The target is a VWA domain-containing protein from Acidobacteriota, possibly just one domain of it: MGASLGLIALSLLLATTERAVAVVQAPDSPVRLEKLKILSTDDAPPVLIYAATNLTDNELEQFTVTVFVFNREGRLKARQVAPGRRTLEARGTKYSAMVLDVGAIDATDTFMAGVDQAQRAGSEQWWRSDLRTLAEEAAKRSLSLKPVA

The starting binder is an antibody Fv: VH: DVQLQESGPSLVKPSQTLSLTCSVTGDSIRNKAWSWIRKFPGNRLEYMGYVDLTGYVYYNPSLKSRISITRDTSKNQYYLDLNSVTTEDTATYYCANKSGSYWGQGTLVTVSA VL: DIVLTQSPATLSVTPGNSVSLSCRASQSIKYYLHWYQQKSHESPRLLIKYKKTLQSGIPSRFSGSGSGTDFTLSINSVETEDFGMYFCQQSAEFPPTFGGGTKLEIK

This is the structural model for those sequences.
Amino acid sequence: MGASLGLIALSLLLATTERAVAVVQAPDSPVRLEKLKILSTDDAPPVLIYAATNLTDNELEQFTVTVFVFNREGRLKARQVAPGRRTLEARGTKYSAMVLDVGAIDATDTFMAGVDQAQRAGSEQWWRSDLRTLAEEAAKRSLSLKPVA
Amino acid sequence: DVQLQESGPSLVKPSQTLSLTCSVTGDSIRNKAWSWIRKFPGNRLEYMGYVDLTGYVYYNPSLKSRISITRDTSKNQYYLDLNSVTTEDTATYYCANKSGSYWGQGTLVTVSA
Amino acid sequence: DIVLTQSPATLSVTPGNSVSLSCRASQSIKYYLHWYQQKSHESPRLLIKYKKTLQSGIPSRFSGSGSGTDFTLSINSVETEDFGMYFCQQSAEFPPTFGGGTKLEIK
């Protein structure tokens, strides 16, 4: 049996580094992500934590969050999609976490996250966006703006 | 209670396309990433690829020119197509979620003239 | 691709005794090492993820350890239902790869 939730939380507080995550958001996205952090330790997979806010007047049954990992050259290294919290009330906010299963992460890797699909309660139709192009463009802009040592 | 079951032919002739279906019950396939894995005679396991929650696919480079993984969310099924098979593709084929916590029972596919 | 080498190929043990199964990676994979059990005519069963995290429903006599390139699955006080094949799998780089397996059999 692995560590209890309490022990895991304590370990994160004592040995954890935080990594920033940029938000990539489609203009018409029904969900906004905020308060994103990646918590890393040397001995466990990283965890993305975030708050998701429903920007619409309709309940959302579900949505997905995509994490993009870019290397120092700005090339996409990995992509992972996971479900967000179900039943996100109109204008409501829920906090969530996502264990990252994106392979080995280097200190110079950068991260972006966004919501790329959502389903309104009572509807079989899905809102969708292709965030990859937006994320890749944002990564290239970020690289070109950074002072190179 | 997520359950997976493979279905498809048990015998395929060389040069044909091996087509398998994984039927999922107990959850929507939109909620997980789904893999195909095969086990050759002699206990060698090979990860073939997966489809993520948004339908994006990732293939083992050793199979990239021959493999297709697709899904049909309305039927709650996902599929493997492996083109141009040879006897070296004889294996037990498994569907599984990407995390490895749910597996089908496996289906033996023999490639023989 | 990352090669995982498992040893020994076969391990004979009397129930009640403890065993350790080895998995070596061709390069560092940090904690991206997972363990599966597969009994005859059954599907693989995930035992441990990320080197040491025991999965739900898996008996506490199973544990994982190791670092970098050398990993160990330990079974304390082997029970008769534990006999079968054990595979390690890495997820540090795509595609994931598996070791060749260790057969755990009754002595």

HC and LC mark the binder's heavy and light chains, numbered sequentially along each chain. Residues without either label belong to the target. All structures and binding changes here are computational predictions, not measurements.

The site has two parts. HC CDR-H2 lies against a strand surface, where HC D52 forms a salt bridge with R79, HC T54 and HC Y58 hydrogen-bond to the same arginine, and HC L53 covers V81, A82 and P83. Nearby, HC R30 rests on W126. The light chain meets the loops at D42 to P45 and D101 to A104, with LC K51 and LC K52 pairing with D43. HC K98 reaches across to D101.

## HC D52F

This mutant gives a large predicted loss against the starting design. The CDR-H2 aspartate pairs with R79 and touches V81, whereas phenylalanine is bulky and uncharged. No reliable pose emerges, so losing the salt bridge is only a likely cause.

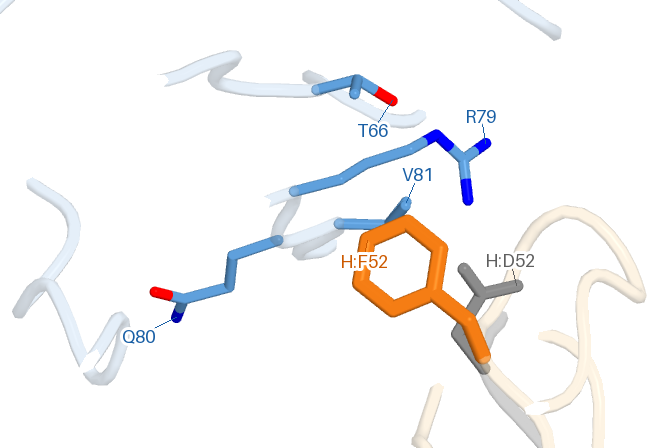
HC D52F overlaid on the earlier pose near R79 and V81, with the old side chain gray, the new one orange and target residues blue. Here and below, any dashes link polar atoms that lie close in one sampled model; the description keeps to bonds found in a majority of the models.

## LC Y50M

A large predicted loss follows from LC Y50M. The CDR-L2 tyrosine sits against P45, and the mutant cannot be placed with confidence. Aromatic rings stack well on proline, and flexible methionine may be a poor substitute for that flat face.

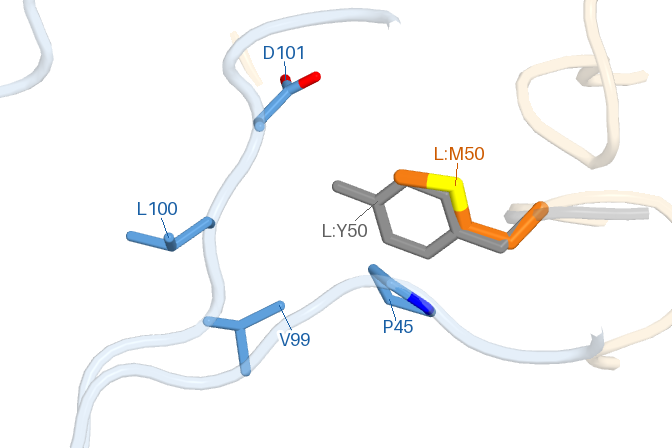
LC Y50M near P45, V99 and D101.

## HC D52W

Tryptophan here also brings a large predicted loss. Like phenylalanine, it replaces the charge facing R79 with a big ring, and the binding pose becomes uncertain. Any stacking it could offer the arginine apparently does not replace the salt bridge.

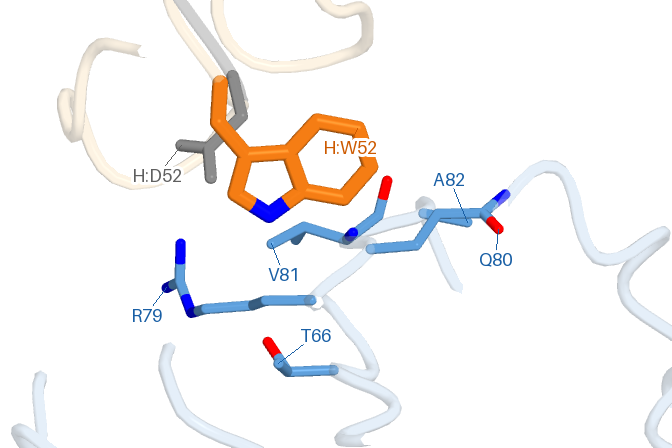
HC D52W overlaid on the earlier pose beside R79, V81 and A82.

## LC A92G

LC A92G produces a predicted gain and becomes the working design. This CDR-L3 position hydrogen-bonds to A104 backbone to backbone, and glycine keeps that bond.

The differences lie around it. LC Y32 now packs against D101, LC Y50 reaches V99, and LC S91 hydrogen-bonds to D101, while HC K98 loses its salt bridge there. Removing the methyl group may let the light chain settle more comfortably against the target.

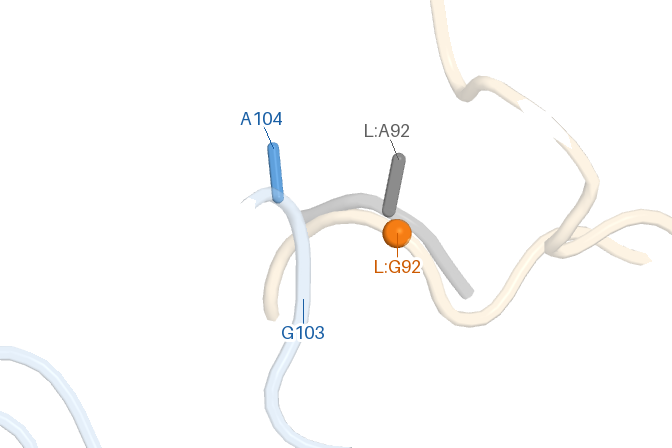
LC A92G beside G103 and A104.

## LC Y31R

The result is a large predicted loss. The CDR-L1 tyrosine lies along D42 to P46 and hydrogen-bonds to the A44 backbone. Arginine looks attractive beside D42 and D43, yet the model finds no dependable pose. Nearby acidic residues evidently do not guarantee a useful salt bridge.

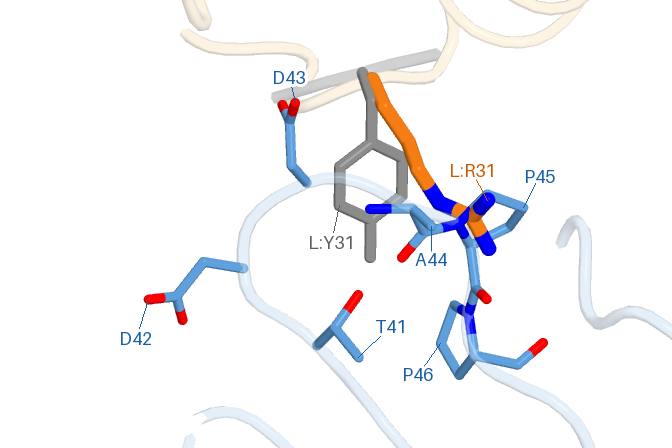
LC Y31R overlaid on the earlier pose along D42 to P46.

## LC Y31V

Valine at the same position yields a predicted gain, and the mutation is carried forward. It still touches D43, A44 and P45, but gives up D42, P46 and the hydrogen bond to A44. LC K52 gains packing against D43.

The shorter contact list does not itself explain the gain. A compact nonpolar side chain may simply fit this loop better than tyrosine or arginine.

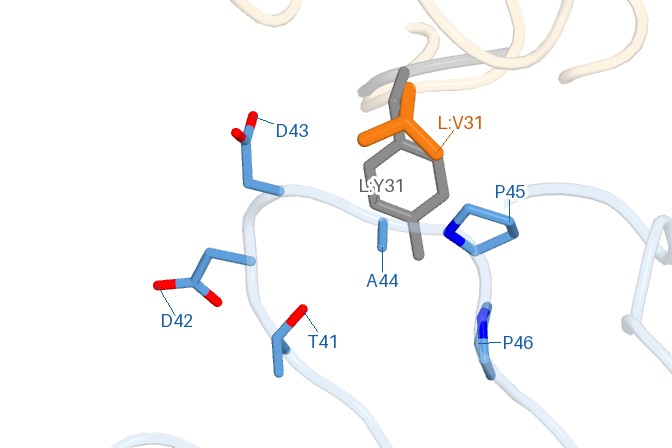
LC Y31V next to D43, A44 and P45.

## LC Y32R

This mutation causes a large predicted loss. In the working design, the CDR-L1 tyrosine packs against P45, D101 and G103 and hydrogen-bonds to the L100 backbone. Arginine only grazes P46, L100 and D101, forming no salt bridge.

The backbone bonds from LC K30 to I105 and LC G92 to A104 also disappear, suggesting that the long, charged side chain unsettles the neighboring loop contacts.

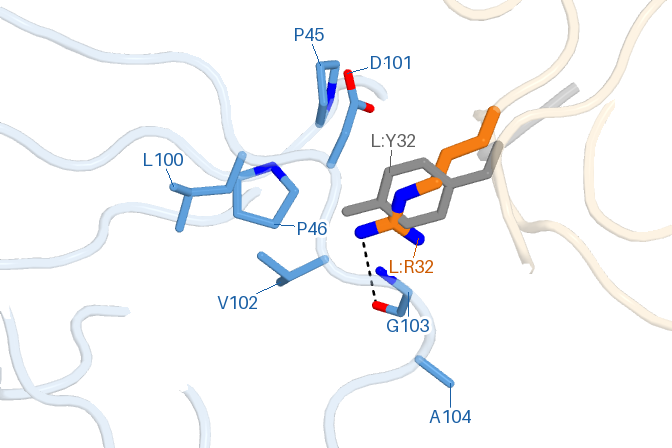
LC Y32R among P45, L100, D101 and G103.

## HC D52N

HC D52N gives a predicted loss, though a smaller one than the aromatic replacements. Asparagine is nearly the same shape as aspartate, but the salt bridge to R79 vanishes and only a faint contact with V81 is left. That points to the negative charge itself as important.

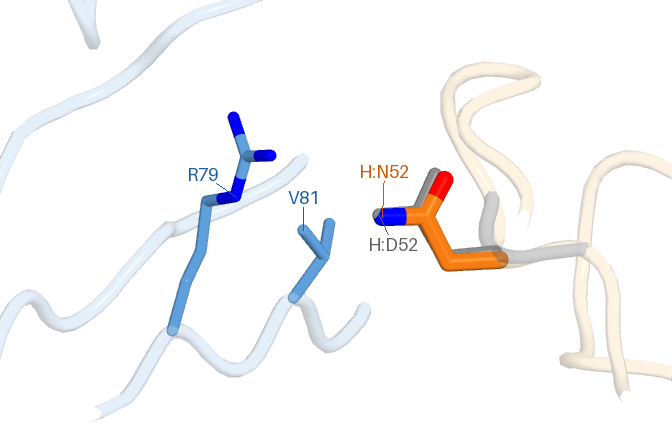
HC D52N facing R79 and V81.

## HC N31T + HC T54I + HC Y58F

Together these come out as a predicted loss. HC T31, in CDR-H1, trades marginal contacts with Q62, P83 and R86 for packing on W126. HC I54 packs against R79, V81, D116 and Q117, but lacks threonine's hydrogen bond to R79. HC F58 loses its bond to R79 too, and has no stable contact.

HC D27 gains a salt bridge with R86, while the bonds from HC Y56 to R132 and LC G92 to A104 break. Removing hydroxyls around R79 is a plausible cause, but no mutation is isolated.

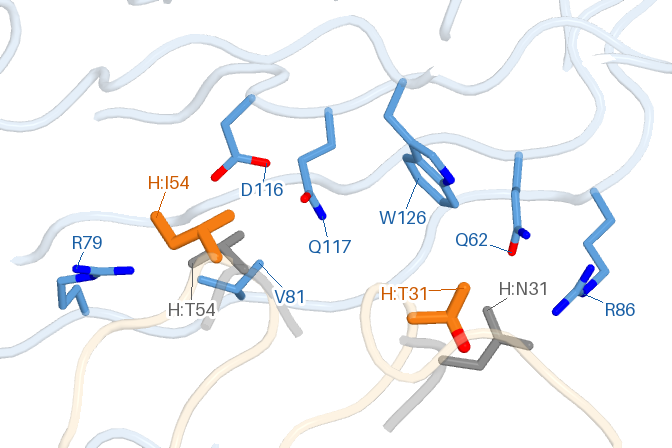
HC T54I and HC N31T with R79, V81, Q117 and W126.

## HC R30K + HC D52V + HC Y58F

A large predicted loss results, with no trustworthy pose. Lysine keeps the charge of HC R30 but changes the group resting on W126, while the other mutations remove a salt bridge and a hydrogen bond to R79. Earlier mutants make HC D52V the leading suspect, although all three could contribute.

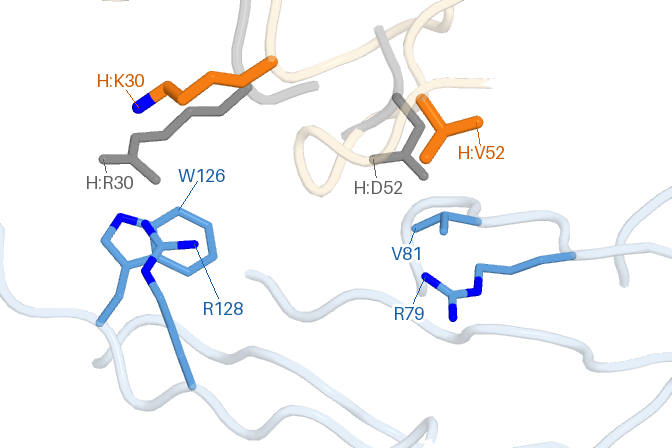
HC R30K and HC D52V near R79, V81, W126 and R128.

## HC N31R + LC Y32N + LC Y50W

This combination delivers a predicted gain and becomes the working design. Where asparagine made only glancing contacts, HC R31 hydrogen-bonds to Q62 and packs against R86 despite their like charges. LC N32 keeps only G103 of the tyrosine's partners. LC W50 retains P45 and V99 but drops the packing and hydrogen bond with D101.

HC K98 recovers its salt bridge with D101, while LC S91 loses its bond there and LC V31 leaves P45. The smaller LC N32 may make room for both the tryptophan and the lysine, but the credit belongs to the set.

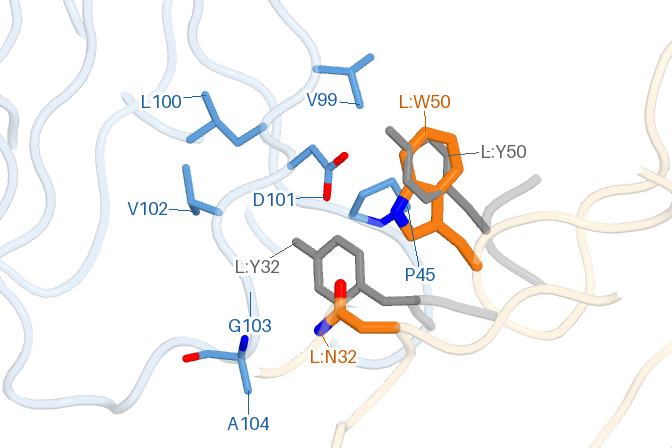
LC Y32N and LC Y50W around P45, V99, D101 and G103.

## HC D52L

Leucine leads to a large predicted loss. It could in principle pack against V81, as aspartate does, but it offers R79 no polar partner. The mutant has no convincing pose.

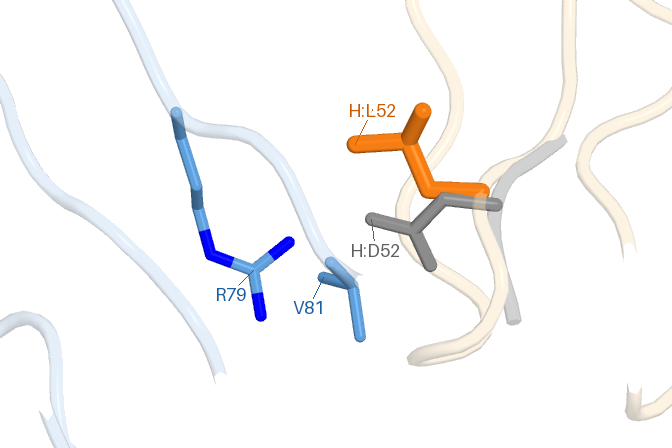
HC D52L overlaid on the earlier pose at R79 and V81.

## HC D52R

Reversing the charge likewise gives a large predicted loss. The pose is unresolved, but replacing the aspartate that pairs with R79 by another arginine would be expected to turn attraction into repulsion.

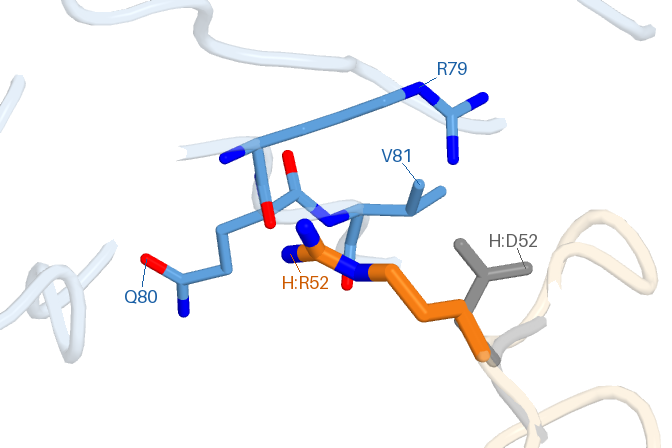
HC D52R overlaid on the earlier pose beside R79, Q80 and V81.

## HC R30H + HC L53M + HC Y56R

The outcome is a large predicted loss. Beforehand, HC R30 rests on W126, HC Y56 lies against R79, and HC L53 covers T64 and V81 to P83, with its backbone bonded to Q117. None of the replacements holds a lasting contact.

The pose shifts, also separating HC R31 from R86, HC Y58 from R79 and LC W50 from V99. Repulsion between HC R56 and R79 may contribute, as may lost leucine packing, but the effects cannot be separated.

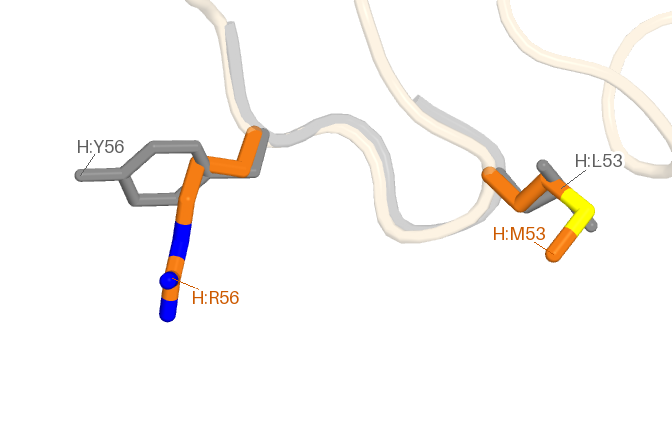
HC L53M and HC Y56R with the old binder overlaid on the new pose, and no target residue close enough to draw.

## What the predictions favor

The best design carries HC N31R + LC Y31V + LC Y32N + LC Y50W + LC A92G, with a confidently modelled interface and a large predicted gain over the start: VH: DVQLQESGPSLVKPSQTLSLTCSVTGDSIRRKAWSWIRKFPGNRLEYMGYVDLTGYVYYNPSLKSRISITRDTSKNQYYLDLNSVTTEDTATYYCANKSGSYWGQGTLVTVSA VL: DIVLTQSPATLSVTPGNSVSLSCRASQSIKVNLHWYQQKSHESPRLLIKWKKTLQSGIPSRFSGSGSGTDFTLSINSVETEDFGMYFCQQSGEFPPTFGGGTKLEIK

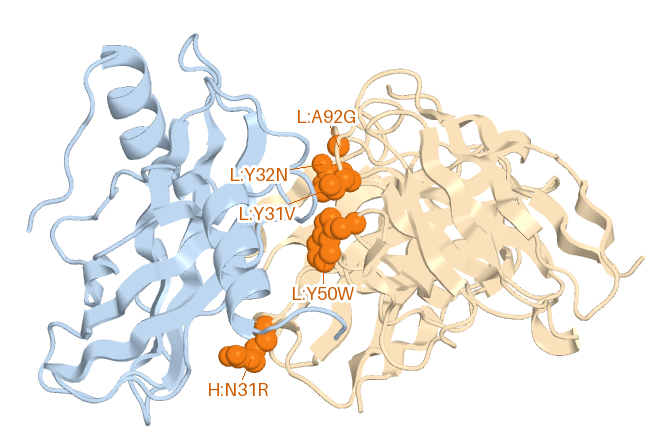
The final complex, with the target pale blue, the binder pale orange and changed side chains as orange spheres.

The clearest preference is for aspartate at HC 52, opposite R79, since every replacement tried brings a predicted loss. Around it, the predictions favor keeping HC T54, HC Y56 and HC Y58, with HC L53 over V81 to P83 and HC R30 on W126, though those were only changed in combinations.

On the light chain, they favor compact valine at LC 31, glycine at LC 92 beside the A104 backbone, and an aromatic ring at LC 50 over P45 and V99. Tryptophan there is supported as a set with small, polar LC N32 and with HC R31 reaching Q62. Lysines at LC 51, LC 52 and HC 98 supply the modelled salt bridges to D43 and D101, but were never varied.

The changes to avoid are stripping polar partners from R79, putting methionine at LC 50, and placing arginine at LC 31 or LC 32 just because acidic target residues are close.